# Side-chain changes in a nanobody against a DUF4440 protein

The target is a DUF4440 domain-containing protein from leotiomyceta.

Target sequence: MNPLLHDTILALEDQTWKALKHSGTALLPFLSHDCIMLFPMGMKVSAKTSPNLEDVMRSEAFIPWKRYRLNDVEVTPLGTEAAIISYRVVATRQHVAEDDDEEQDEFRALISSTWRKDPEAGKWLMVVHQQTPYPNDIDD

Starting nanobody, numbered sequentially along the chain: QLQLVESGGGLVQAGGSMRLSCAASRNLGISSMGWHRQAPGKQRELVAKISAYGTSYADSVKGRFTISRDNTKNTVYLQMNSLKVEDTAVYYCAALVEVLGLLYWGQGTQVTVSS

A model of the two together, with the target as the first chain:
Amino acid sequence: MNPLLHDTILALEDQTWKALKHSGTALLPFLSHDCIMLFPMGMKVSAKTSPNLEDVMRSEAFIPWKRYRLNDVEVTPLGTEAAIISYRVVATRQHVAEDDDEEQDEFRALISSTWRKDPEAGKWLMVVHQQTPYPNDIDD
Amino acid sequence: QLQLVESGGGLVQAGGSMRLSCAASRNLGISSMGWHRQAPGKQRELVAKISAYGTSYADSVKGRFTISRDNTKNTVYLQMNSLKVEDTAVYYCAALVEVLGLLYWGQGTQVTVSS
């Protein structure tokens, strides 16, 4: 196990969540041009889809995150130039209306992201992101 | 890209009725649609929302307003009955694509209730 790699990949993943507290556009520098994102309900977003990844991240409709917490983090090296990170997230988006005071607004998911070191830039870029949401266990 | 096209609105006497409609230009995995309103000098507030899990209403409109949807497309309606002067506002259609964290707004339509 390489603790430096674990901390490096976790820091990168955390920076993507911090960027998404600001805007979708702030995420773009972390993404490889061939990045693929897989969301629930059959939604795939990449440079080749409609909407494409840039369209989604630049959209004025994007609702930034307010808070997030990453738990159960594991980093799996794929050689020296790639790694998968998996974790559990609990997060809340910013409110969009005055009456949107809701404790059941928490987003919960199992997440995986694949990072690859770009040989030309010498930096890590995200190439895959996948979310598996699950319901809150709060009764009505 | 998703566009919301609102119709309806206008001037109505207190006690009257009005129906608003809103059509989404495409389905991007819309999880819910609804209506918000903004009265002069006030913040925008939720009026009614419809999703696969049902409907919800602001307390101020319960029993008077009904949200419904066209089963064949991404269109929602707001039937507003027993209108009060306090219902005067710009009404905005909203559509949420929850899985992508995208919330779209219409341009708004004025509803004016005169005494």

All structures and binding effects described here are computed, and none is measured.

1. Q: What does L103R, a swap of leucine for arginine in the nanobody's CDR3 loop, do? A: It outperforms the starting design in silico and becomes the parent sequence, the base for further changes. Both residues touch target Ile63 and share a backbone hydrogen bond with target Ala61. Arginine gives up contact with target Val96 but forms a salt bridge to target Glu102, which may explain the gain. Binder Arg26 also gains a hydrogen bond to target Ser50, and binder Val99 reaches target Met41.

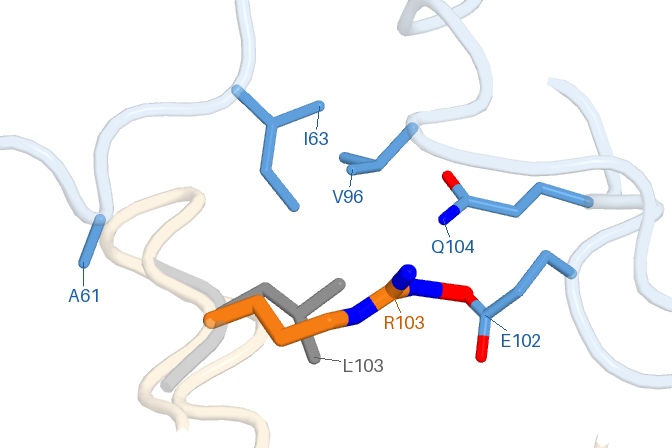
L103R near target Ala61, Ile63, Val96 and Glu102, with the old side chain gray, the new one orange and target residues blue. The close-ups each come from a single predicted structure, whose polar contacts are dashed; the text counts only contacts that most of the models share.

2. Q: How do L102F and R103V fare together in CDR3? A: The calculation strongly disfavors them. In the parent sequence, binder Leu102 lies against target Ala61 and Phe62. Phenylalanine adds bulk there, and valine cannot form arginine's salt bridge, but the variant has no reliable modelled placement, so the cause stays open.

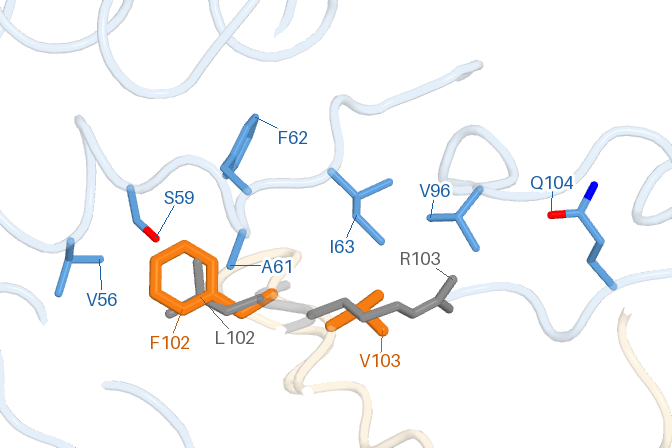
L102F and R103V with target Ala61, Phe62, Ile63 and Val96.

3. Q: What follows from Y104Q, which trades a CDR3 ring for an amide? A: It is predicted to destabilize the complex greatly. Binder Tyr104 rests against target Ala61, whereas glutamine finds no lasting partner. The nanobody shifts, bringing its Tyr53 onto target Pro135 and pulling its Val99 off target Pro40 and Met41. The ring may help hold the loop in position.

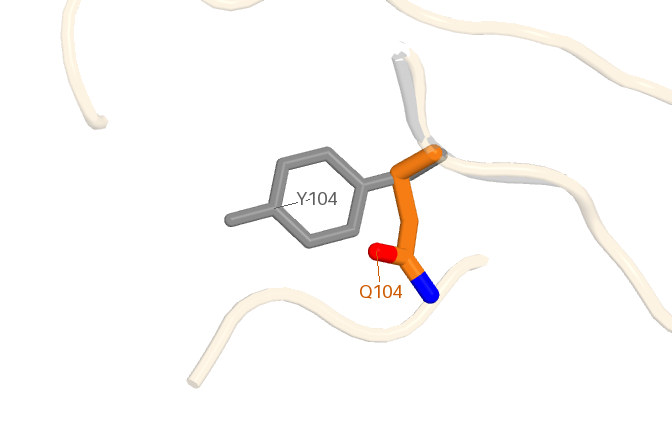
Y104Q, with the old binder laid onto the new pose and no target residue close enough to draw.

4. Q: What about V99N with R103E, both in CDR3? A: The pair underperforms in silico. Binder Asn99 keeps valine's contacts with target Pro40, Met41 and Met43, but sets a polar amide against that nonpolar patch. Binder Glu103 loses the salt bridge to target Glu102 and hydrogen-bonds to target His95 instead. Either change could be responsible.

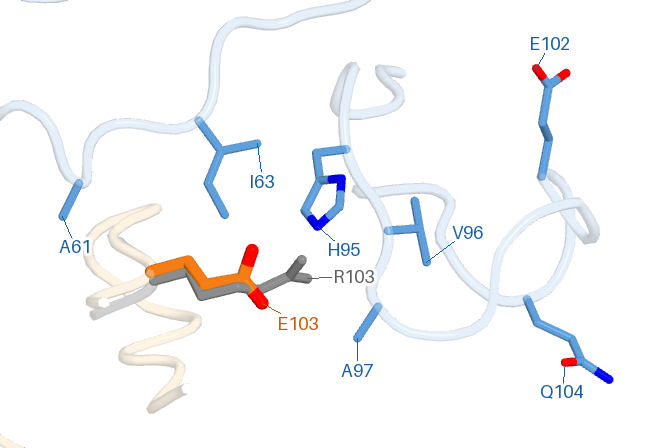
R103E with target Ala61, Ile63, His95 and Glu102.

5. Q: How does S56K in CDR2 combine with L96Y in CDR3? A: The calculation favors the pair, and both enter the parent sequence. Binder Ser56 has no persistent target contact, while lysine grazes target Asp100. Binder position 96 loses a marginal contact with target Ile63. A positive charge near the target's acidic run, Asp99 to Asp101, plausibly helps, but these faint contacts cannot assign the credit.

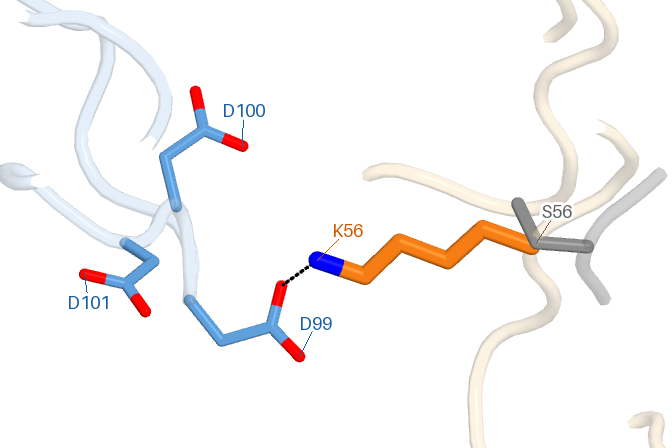
S56K with target Asp99, Asp100 and Asp101.

6. Q: What is the effect of L28Y in CDR1? A: The prediction is about level, so the parent sequence stays. Leucine and tyrosine both lean on target Pro51, and the larger ring finds no new partner, which suggests that either surface serves.

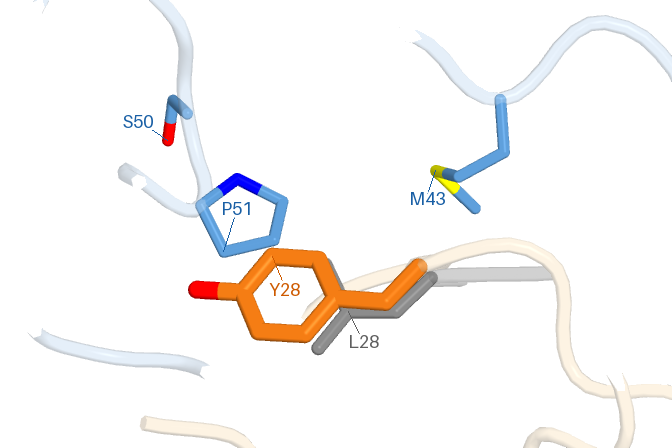
L28Y with target Met43, Ser50 and Pro51.

7. Q: What does K56R, an exchange of positive side chains in CDR2, do? A: It performs about equally in silico and is not kept. Arginine skims target Asp99 as well as Asp100, and binder Leu46 also meets that Asp99. With the charge preserved, the added contacts appear to matter little.

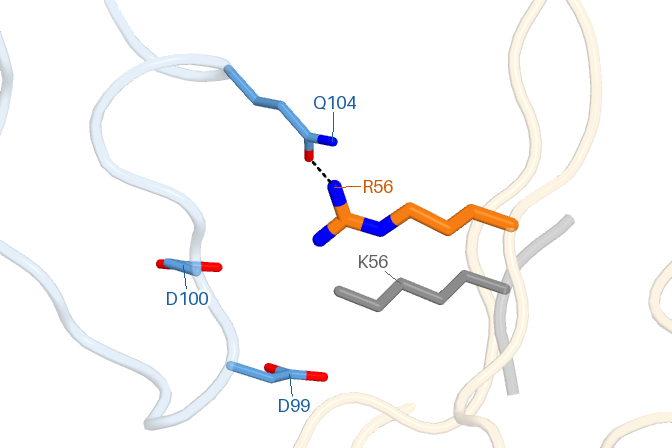
K56R with target Asp99, Asp100 and Gln104.

8. Q: How do two CDR3 tyrosines, G101Y and R103Y, fare? A: They are disfavored by the calculation. Binder Tyr101 keeps glycine's backbone hydrogen bond with target Ile63, nestles among target Phe62, Trp65, Arg93 and Phe107, and hydrogen-bonds to target Gln131. Binder Tyr103 adds contacts with target Val96 and Asp100, and binder Lys49 forms a salt bridge to that aspartate. These gains do not explain the outcome. Losing glycine's flexibility or arginine's charge might outweigh them.

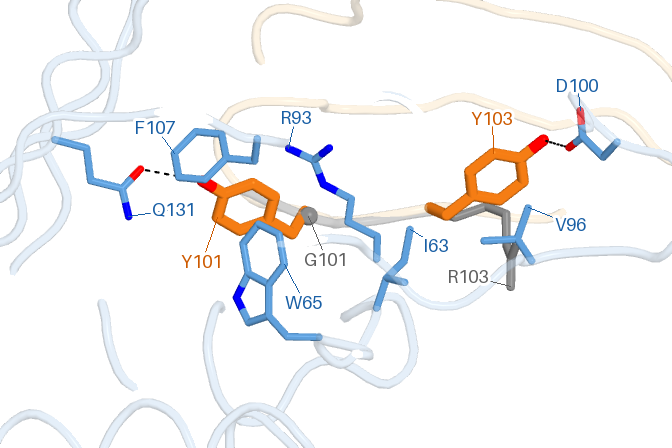
G101Y and R103Y with target Ile63, Trp65, Arg93, Val96, Asp100, Phe107 and Gln131.

9. Q: What happens with R103I alone? A: It underperforms the parent sequence in silico. Isoleucine preserves arginine's contacts with target Ala61 and Ile63 and adds target Val96, while binder Leu28 leaves target Pro51. The local contacts offer no clear cause, though branching next to the backbone may suit this loop poorly.

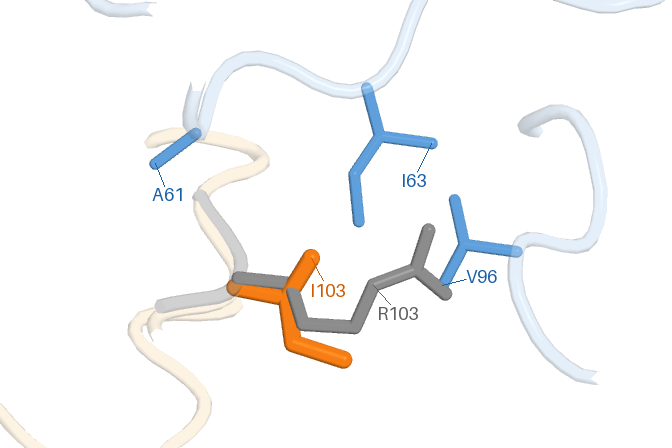
R103I with target Ala61, Ile63 and Val96.

10. Q: What comes of R26H in CDR1 together with K56H in CDR2? A: The calculation shows no real preference, and the parent sequence stands. Neither histidine keeps a regular target contact, so binder Arg26's hydrogen bond to target Ser50 and binder Lys56's light touch on target Asp100 both disappear. Those contacts seem dispensable in this background.

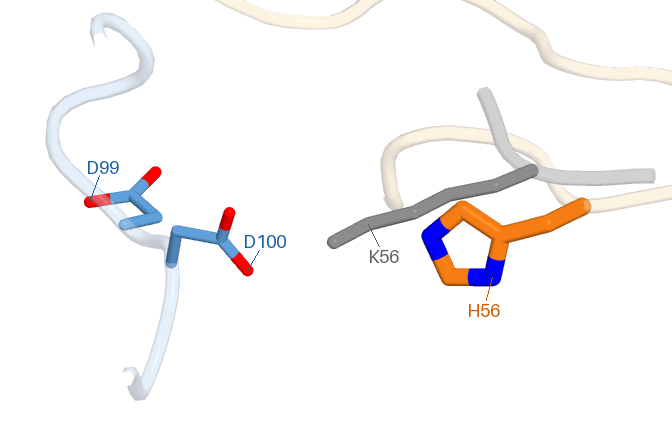
K56H with target Asp99 and Asp100.

11. Q: How does L102Q, a polar replacement in CDR3, compare? A: Predicted stability is about unchanged, and leucine stays. Glutamine loses target Phe62 but remains against target Ala61 and hydrogen-bonds to its backbone. The nanobody moves: its Val99 leaves target Pro40 and Met41, its Leu100 leaves target Phe39, and its Tyr53 engages target Pro133, Tyr134 and Pro135. The gains and losses may cancel.

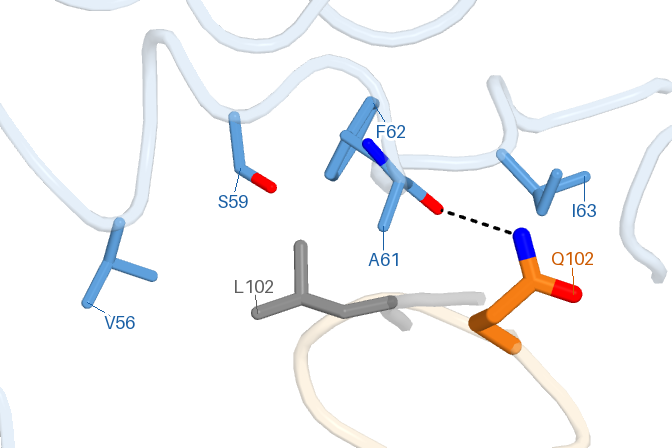
L102Q with target Val56, Ser59, Ala61, Phe62 and Ile63.

12. Q: What does Y104V, placing a small nonpolar residue in CDR3, do? A: It underperforms by a wide margin in silico. Valine loses tyrosine's contact with target Ala61, and the nanobody repositions. Binder Arg103 loses its backbone bond to that alanine, and binder Leu102 parts from target Phe62. Since both glutamine and valine fare badly here, tyrosine's size or shape probably matters.

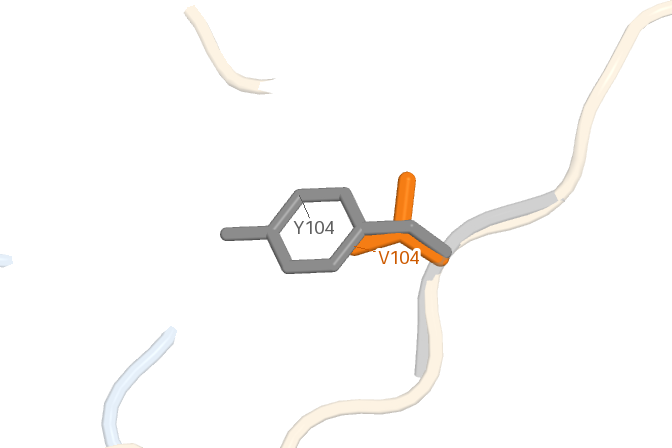
Y104V, with the old binder superimposed on the new pose and no target residue near enough to show.

13. Q: What happens when R103L restores the starting residue? A: It is predicted to stabilize the complex and joins the parent sequence. Leucine keeps the contacts with target Ala61 and Ile63 and regains target Val96, while binder Lys56 now lies against target Asp101. Arginine's salt bridge from trial 1 is already absent in the design carrying Lys56 and Tyr96, which may explain the reversal. Isoleucine also reaches target Val96, so that contact alone is not enough.

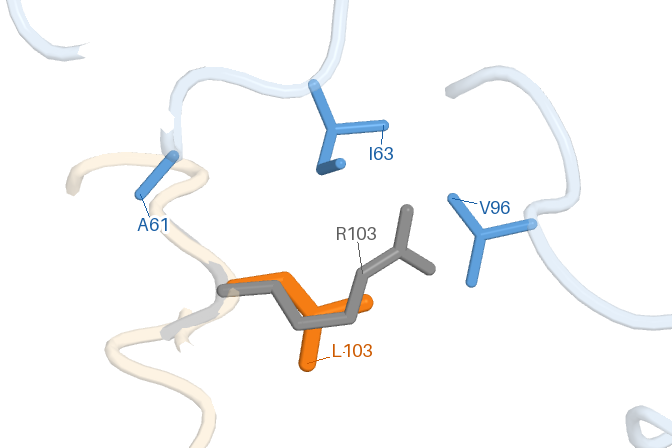
R103L with target Ala61, Ile63 and Val96.

14. Q: How do V99I and G101Y, which enlarge two CDR3 residues, fare? A: They are heavily disfavored by the calculation. In the parent sequence, binder Val99 fits against target Pro40, Met41 and Met43, and binder Gly101 bonds to the backbone of target Ile63. No dependable arrangement emerges for the variant, so crowding is only a guess, and neither change can be blamed alone.

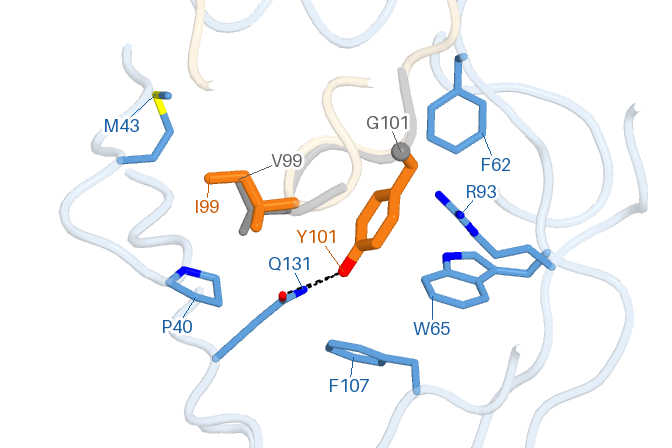
V99I and G101Y with target Pro40, Met43, Phe62, Trp65, Arg93 and Phe107.

15. Q: What does K56H do by itself in the current parent sequence? A: A large destabilization is predicted, so lysine stays. Binder Lys56 now forms a salt bridge with target Asp101, whereas histidine, shorter and mostly neutral, holds no lasting contact. Binder Val99 also trades target Met41 for Phe39. In trial 10 there is no such bridge to lose, which may explain the contrast.

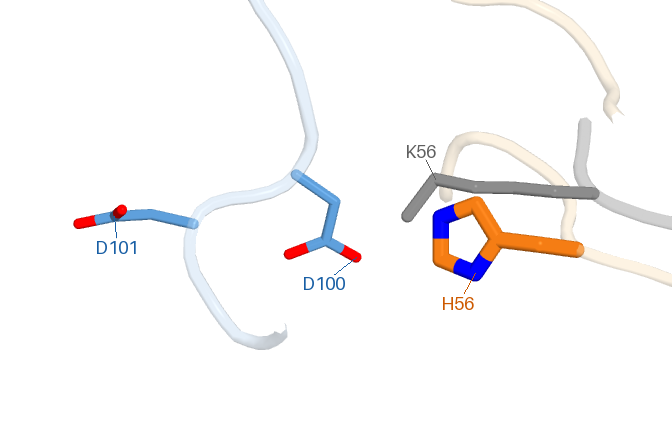
K56H with target Asp100 and Asp101.

The best design overall comes from trial 13 and differs from the start by S56K and L96Y. It far outperforms the start in silico, with moderate confidence in its predicted interface.

Final sequence: QLQLVESGGGLVQAGGSMRLSCAASRNLGISSMGWHRQAPGKQRELVAKISAYGTKYADSVKGRFTISRDNTKNTVYLQMNSLKVEDTAVYYCAAYVEVLGLLYWGQGTQVTVSS

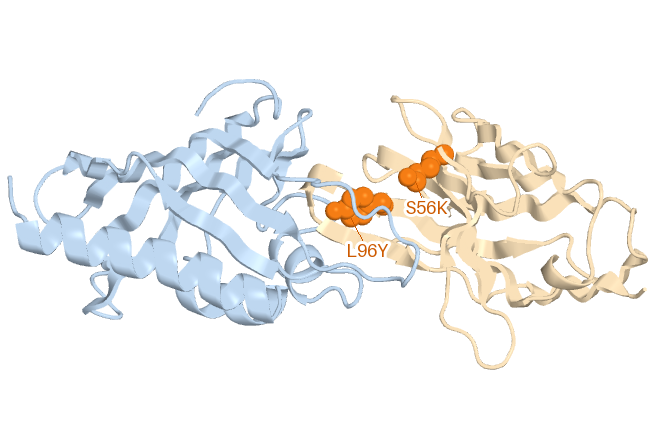
The whole final complex, with the target pale blue, the binder pale orange and the side chains changed by S56K and L96Y as orange spheres.

Against this target, the predictions favor an interface carried by a largely nonpolar CDR3. Binder Val99 and Leu100 cover target Phe39, Pro40, Met41, Met43 and Val56, while binder Gly101 and Leu103 pair their backbones with target Ile63 and Ala61, respectively. Tyrosine is preferred at binder position 104. Outside that loop, the predictions favor a long, positive side chain at binder position 56, facing the target's acidic run. Lys56 arrives together with Tyr96, whose own contribution is untested. With both present, leucine is preferred at binder position 103 over arginine, and arginine over isoleucine. Binder position 28 tolerates tyrosine, and 102 tolerates glutamine with a shifted pose.

The predictions argue against shrinking binder Tyr104 or replacing Lys56 with histidine once its salt bridge forms. They also disfavor the combinations that replace binder Val99, put tyrosine at 101 or put phenylalanine at 102, although none of those changes is tested alone.